The starting design is a nanobody modelled against a DUF4440 domain-containing protein from Methanosarcinaceae, with its three CDRs gathered around a target helix and the neighboring loops.

Target sequence: MTTEDVLNTIENLSRQLQSAIGSQNTNEITKLYTENPKFLPRGGDIPQFDPLPENRWSKEYLSAYWEKVFRIPTMGCCKYIQRVNNIEVLGDVAYEIGTYHLAADTGVGEDLEEGAYFILWKKEDDQWKIAVHILNTGSSPKW

Starting nanobody: EVQLVESGGGLVQAGGSLRLSCVASGITLDDDLNAWYRQPPGNERDWVATIFYGMKAYADSVKGRFTVSRDNAKNTLYLQMNSLEPEDTATYYCWDDDYEIWGQGTLVTVSS

The predicted pose of the binder on its target:
């Protein structure tokens, strides 16, 4: 498999992720991740070093996170958009860096969050999957 | 025991400001989805604002005037209300999504 073939595969999987989030299909979201994904959503506060929830590195945590996003009243028509800036293939791993927007698609909605993202792709059982996904917000909460 | 206790309501003139607080006990607000709702006299409870991690969303009627925030160290949810209008008169409730509980409410009355 050539580097170009891998890049095309990852690009297609990135579009599938955007589509799965846009259709609010958490099963299709979690299928794109490894068995124990390191999902780090953004926040105003960095978590303290107290014990993390037992399921922190799990598809269950990932699914619960997106389900709560979808319950925000303005998210009924949400869009998640990624714009890749840089992607590099390193054998059975690849990394991707870019910008993202998460917005309500109601015609009067505004971005709920935007920032940079990082994704580490890993080949698992002959399939490319997301092993690490970091959302780095560009906005600070006003207080 | 698990409870949410709102405070900070009162009588205020139009154009004024109030800050509501919701103190949680028996649960941790932390990274949970928390929200403010309001019930105008004689009406149904309406959504006002939501916070989940750093993500904030607002009803159209309060955008630009209200700000939701959370202080995890104090286990407290806040609603800063500026440029208040008589239509903002309501009992305000906080909500926790994981425990599916409401507070008892705090009354805000905005006089013209």
């Amino acid at each position: 498999m050539t580097t170009e073939d891998v890049l095309n595969t990852i690009e297609n999987l990135s579009r599938q992720l955007q589509s799965a989030i846009g259709s609010q299909n958490t099963n299709e979201i979690t299928k794109l991740y490894t068995e124990n994904p390191k999902f780090l959503p953004r926040g105003g506060d960095i978590p303290q070093f107290d014990p993390l929830p037992e399921n922190r590195w799990s598809k269950e945590y990932l699914s619960a996170y997106w389900e709560k996003v979808f319950r925000i009243p303005t998210m009924g028509c949400c869009k998640y958009i990624q714009r890749v800036n840089n992607i590099e293939v390193l054998g059975d791993v690849a990394y991707e860096i870019g910008t993202y927007h998460l917005a309500a698609d109601t015609g009067v909605g505004e971005d709920l969050e935007e920032g940079a993202y990082f994704i580490l792709w890993k080949k698992e059982d002959d399939q490319w999957k997301i092993a690490v996904h970091i959302l780095n917000t560009g906005s600070s909460p006003k207080w | 025991e698990v409870q949410l206790v709102e405070s900070g309501g009162g009588l205020v003139q139009a154009g004024g400001s109030l800050r509501l607080s919701c103190v949680a006990s028996g649960i941790t607000l932390d990274d949970d989805l928390n929200a403010w709702y309001r019930q105008p006299p004689g009406n149904e409870r309406d959504w006002v604002a939501t916070i989940f991690y750093g993500m904030k969303a607002y009803a159209d009627s309060v955008k630009g005037r209200f700000t939701v925030s959370r202080d995890n160290a104090k286990n407290t949810l806040y609603l800063q209300m500026n440029s208040l209008e008589p239509e903002d008169t309501a009992t305000y409730y906080c909500w926790d999504d994981d425990y599916e509980i409401w507070g008892q409410g705090t009354l805000v009355t905005v006089s013209s």

Numbering is sequential along each chain and follows no antibody scheme. In CDR2, Thr50, Phe52, Tyr53 and Met55 cover a largely hydrophobic patch that includes target Tyr65, Val69 and Ile72, while framework Trp47 rests against target Pro73 and Thr74. Binder Asp32 and Asp98 form salt bridges with target Lys68, which binder Leu33 also touches, and binder Asp97 pairs with target Arg71. All structures and outcomes here are computed, not measured.

## Candidate 1: T50L

The CDR2 substitution T50L is disfavored by the calculation. Leucine keeps threonine's contact with target Ile72 and reaches Pro73, but the pose shifts and binder Asp32 loses its salt bridge. The extra bulk may displace the nanobody.

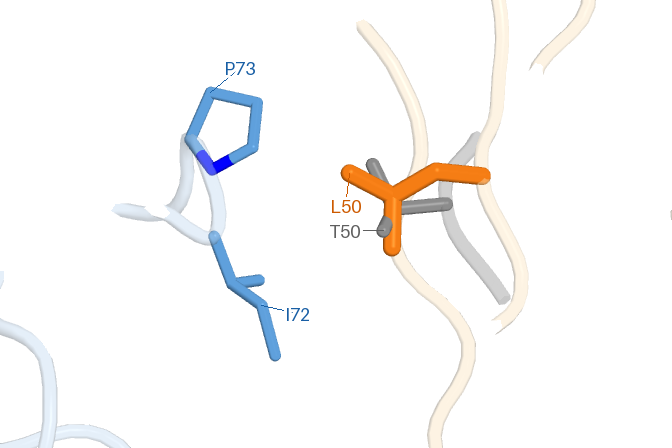
T50L beside target Ile72 and Pro73, with the old side chain gray, the new one orange and target residues blue. The close-ups each come from a single predicted structure, whose polar contacts are dashed; the text goes by what most predictions agree on, which may be fewer bonds.

## Candidate 2: D32F and L33F

With D32F and L33F in CDR1, the modelled interface deteriorates. Phe33 extends from target Lys68 to Arg71 and Ile72, but Phe32 gives up the salt bridge and finds no stable partner. The added packing apparently fails to compensate, although neither substitution is isolated.

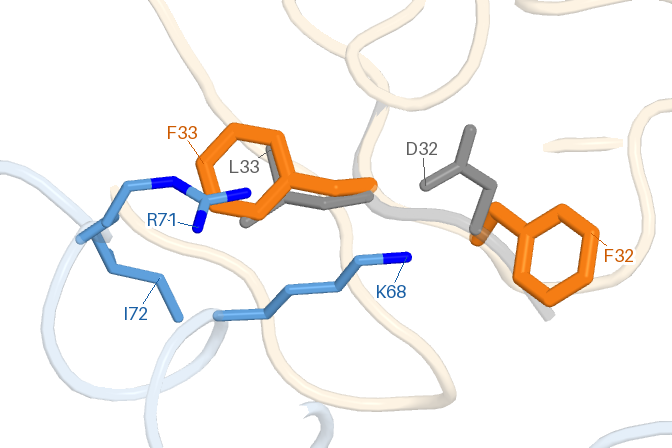
D32F and L33F near target Lys68, Arg71 and Ile72.

## Candidate 3: Y53L and G54S

Combining Y53L and G54S in CDR2 is favored, and this becomes the parent sequence. Leu53 retains target Tyr65 and gains Pro47, giving up tyrosine's hydrogen bond to Tyr61 and its packing along Pro41 to Gly43. Where glycine made little contact, Ser54 hydrogen-bonds to target Glu113. The pose shifts, pairing binder Asp31 with target Arg42 and binder Asp97 with target Lys68. Either substitution could drive the gain.

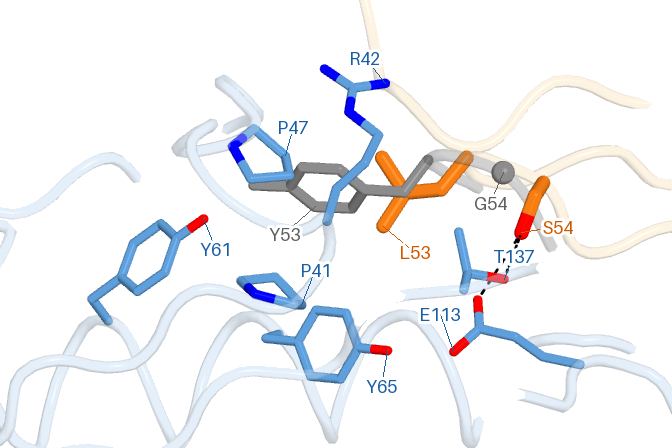
Y53L and G54S among target Arg42, Pro47, Tyr61, Tyr65 and Glu113.

## Candidate 4: D32I

D32I is strongly disfavored. The salt bridge to target Lys68 disappears, and isoleucine only grazes target Gln48 and Phe49, suggesting that a hydrophobic side chain finds little to bury here.

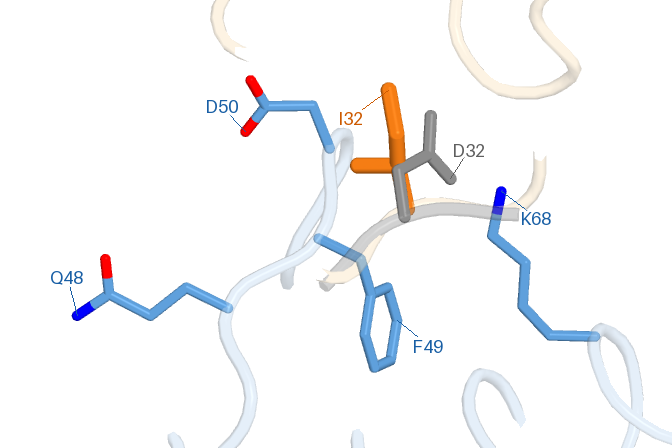
D32I near target Gln48, Phe49 and Lys68.

## Candidate 5: M55V

M55V in CDR2 makes the modelled interface deteriorate. Valine keeps target Ile72, Leu112 and Glu113 but exchanges Val69 for Leu102. The longer, flexible methionine probably fits better between helix and strand.

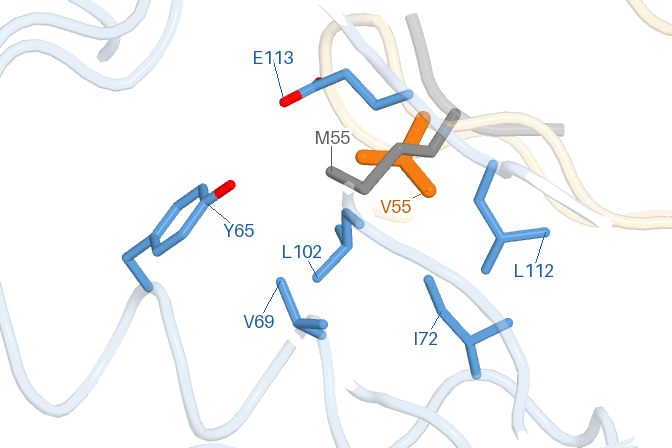
M55V among target Val69, Ile72, Leu102 and Leu112.

## Candidate 6: L33W and A57W

Introducing L33W in CDR1 and A57W in CDR2 brings a large deterioration. In the parent sequence, Leu33 lies against target Lys68 and Arg71, and Ala57 skims target Ile72, Thr74 and Leu112. The candidate cannot be placed reliably, so crowding by either tryptophan remains a conjecture.

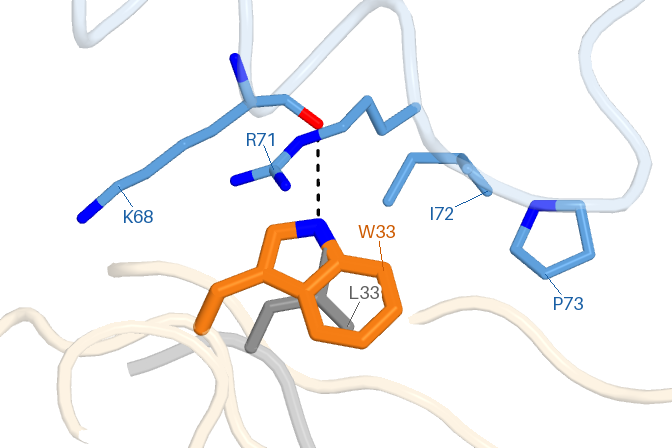
L33W beside target Lys68, Arg71, Ile72 and Pro73.

## Candidate 7: D98G

D98G in CDR3 leaves the modelled interface about as good as before and is not retained. Glycine forfeits the salt bridge to target Lys68 and most contact with Phe49 and Asp50. Binder Asp32 takes over contacts with target Phe49 and the Asp50 backbone, which may offset the loss despite bringing like charges together.

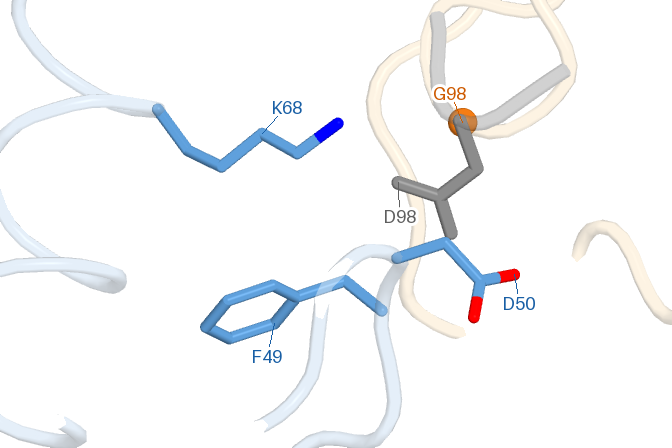
D98G near target Phe49, Asp50 and Lys68.

## Candidate 8: F52L and Y58F

The CDR2 pair F52L and Y58F is neither favored nor disfavored, so the parent sequence stands. Leu52 holds target Lys68 and Val69 but loses Phe49 and Tyr65, while binder position 58 stays marginal beside target Thr74. Binder Asp31 and Asp32 lose their salt bridges, perhaps balanced by new hydrogen bonds from Asp31 to target Tyr61 and Lys68.

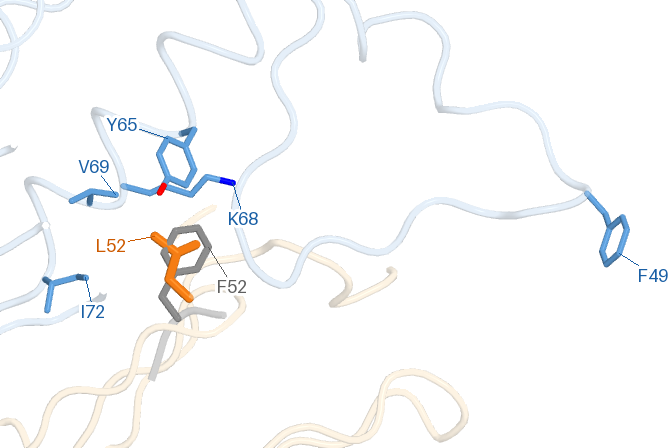
F52L among target Phe49, Tyr65, Lys68 and Val69.

## Candidate 9: D32G and T50V

Together, D32G and T50V are disfavored. Glycine cannot pair with target Lys68, valine contacts target Pro73 in place of Ile72, and binder Ser54 loses its hydrogen bond. The lost polar contacts plausibly contribute, but the substitutions' effects cannot be separated.

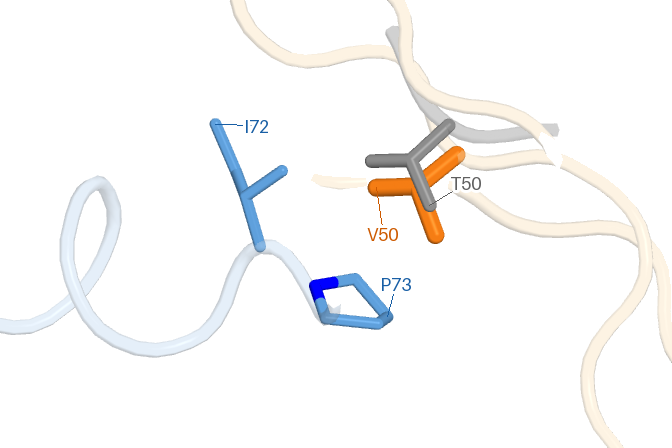
T50V beside target Ile72 and Pro73.

## Candidate 10: D32R and D97Y

With D32R in CDR1 and D97Y in CDR3, the modelled interface deteriorates sharply. Arg32 makes no lasting contact. Tyr97 lies against target Lys68 and Arg71 and hydrogen-bonds to the latter, but the aspartates' salt bridges are gone. Removing negative charge and adding positive charge probably suits this basic helix poorly.

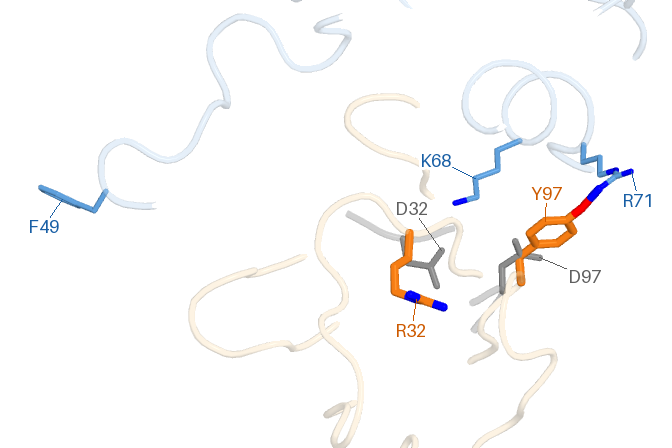
D32R and D97Y near target Phe49, Lys68 and Arg71.

## Candidate 11: D31E

D31E in CDR1 improves the modelled interface and joins the parent sequence. Aspartate pairs with target Arg42 and contacts Pro47 and Gln48. Glutamate instead hydrogen-bonds to target Tyr61 and the Asp45 backbone, packs against Tyr61, and bonds through its own backbone to target Lys68. The pose shifts, and binder Asp32 and Asp97 lose their salt bridges to that lysine. The longer reach appears to permit an arrangement that outweighs these losses.

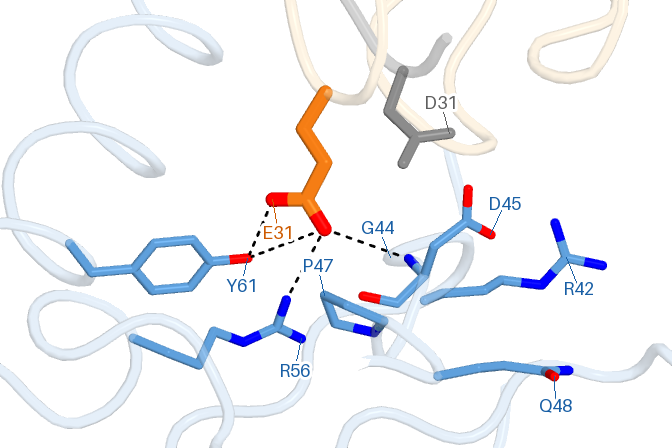
D31E among target Arg42, Asp45, Gln48 and Tyr61.

## Candidate 12: D30I and S54G

D30I in CDR1, combined with the reversion S54G, is disfavored. Ile30 removes a like-charge approach to target Asp45 but gains no steady partner, and Gly54 loses serine's contacts with target Arg42 and Glu113. Binder Glu31 also sheds contacts, so any electrostatic relief seems insufficient.

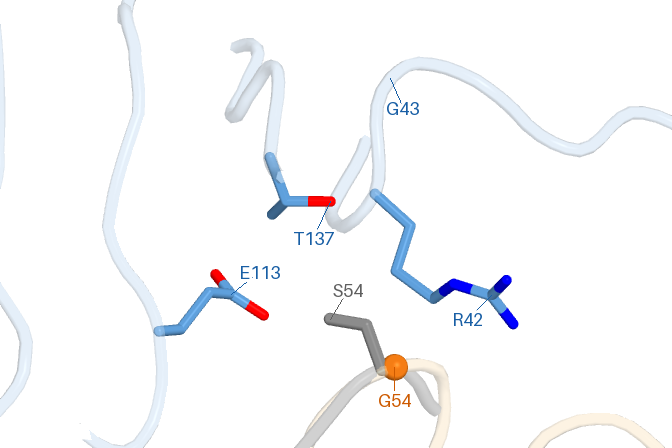
S54G near target Arg42, Gly43 and Glu113.

## Candidate 13: L33D and F52W

Pairing L33D with F52W is heavily disfavored by the calculation. The parent's Leu33 and Phe52 both lean on the target helix around Lys68, whereas the candidate has no dependable pose. Lost nonpolar packing at 33 or excess bulk at 52 could be responsible.

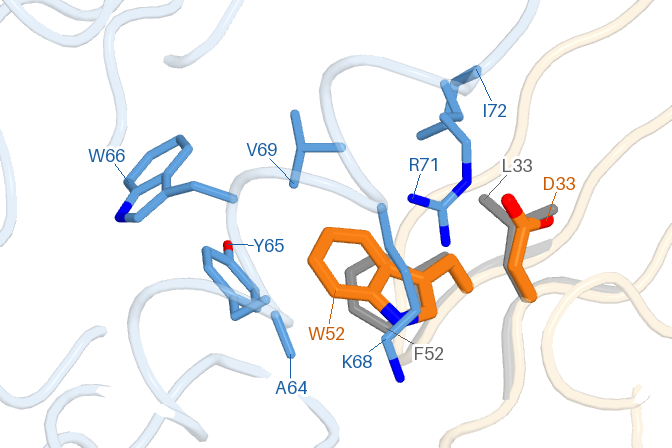
L33D and F52W laid onto the parent pose, near target Tyr65, Lys68, Val69 and Arg71.

## Candidate 14: L33I

Under L33I, the modelled interface deteriorates. Isoleucine touches target Lys68 and Arg71 as leucine does, so the local contacts do not explain the result. Branching nearer the backbone may disturb CDR1, where Glu31 loses its hydrogen bond to target Asp45.

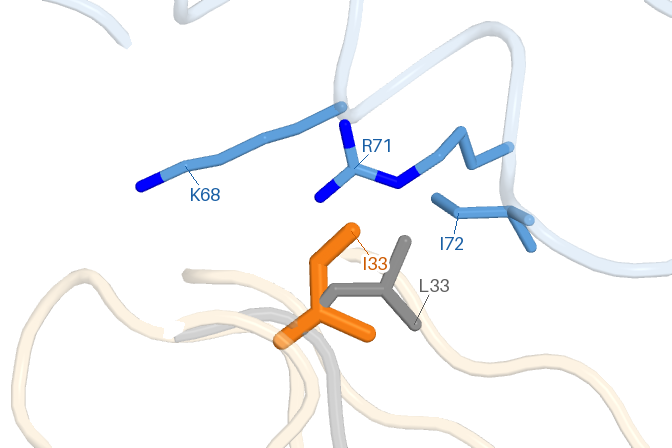
L33I beside target Lys68, Arg71 and Ile72.

## Candidate 15: F52D and K56N

F52D with K56N, both in CDR2, is strongly disfavored, and no reliable pose emerges. In the parent sequence, Phe52 covers target Tyr65, Lys68 and Val69, while Lys56 only brushes target Leu112. A carboxylate on the hydrophobic patch is the likelier cause, though it is not tested alone.

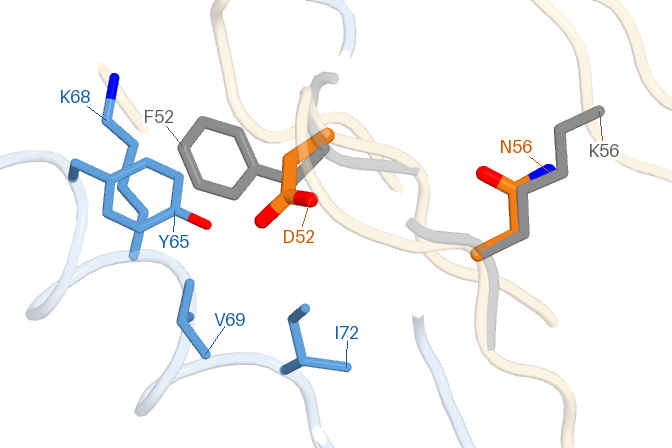
F52D and K56N laid onto the parent pose, near target Tyr65, Lys68 and Val69.

## The final design and the target's preferences

The best design is candidate 11, which carries D31E, Y53L and G54S. Its interface is confidently modelled and strongly favored over that of the starting design.

Final sequence: EVQLVESGGGLVQAGGSLRLSCVASGITLDEDLNAWYRQPPGNERDWVATIFLSMKAYADSVKGRFTVSRDNAKNTLYLQMNSLEPEDTATYYCWDDDYEIWGQGTLVTVSS

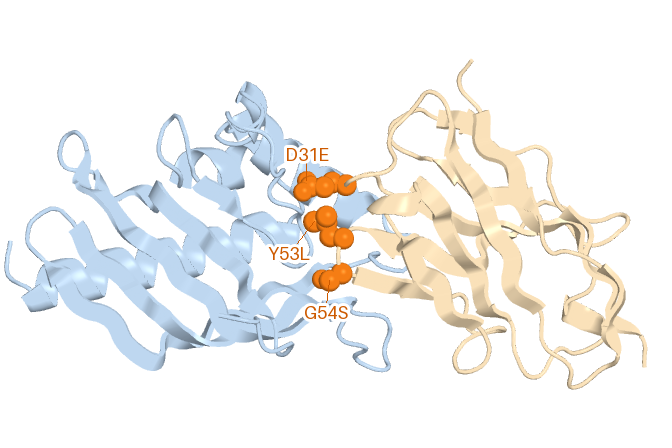
The final complex, with the target pale blue, the binder pale orange and side chains that differ from the start as orange spheres.

The predictions favor a binder that covers the target helix and adjoining loops with fitted hydrophobic side chains: leucine at 33 and 53, methionine at 55 and phenylalanine at 52, where leucine is tolerated alongside Y58F. Threonine is preferred at 50, and Trp47 provides packing but is never varied. Around this core, they favor binder Glu31 reaching target Asp45 and Tyr61, and binder Ser54, introduced with Leu53, reaching target Glu113.

Acidic binder residues complement target Lys68 and Arg71. Asp97 keeps its pairing with the arginine, whereas Asp98 can give way to glycine. Every candidate replacing Asp32 is disfavored, although its salt bridge is absent from the final model. The predictions argue against stripping the acids from 32 and 97 together and against β-branched residues at 33 or 55. Less certainly, because these substitutions come in pairs, they also discourage aromatics at 33, tryptophan at 52 or 57, and aspartate at 33 or 52.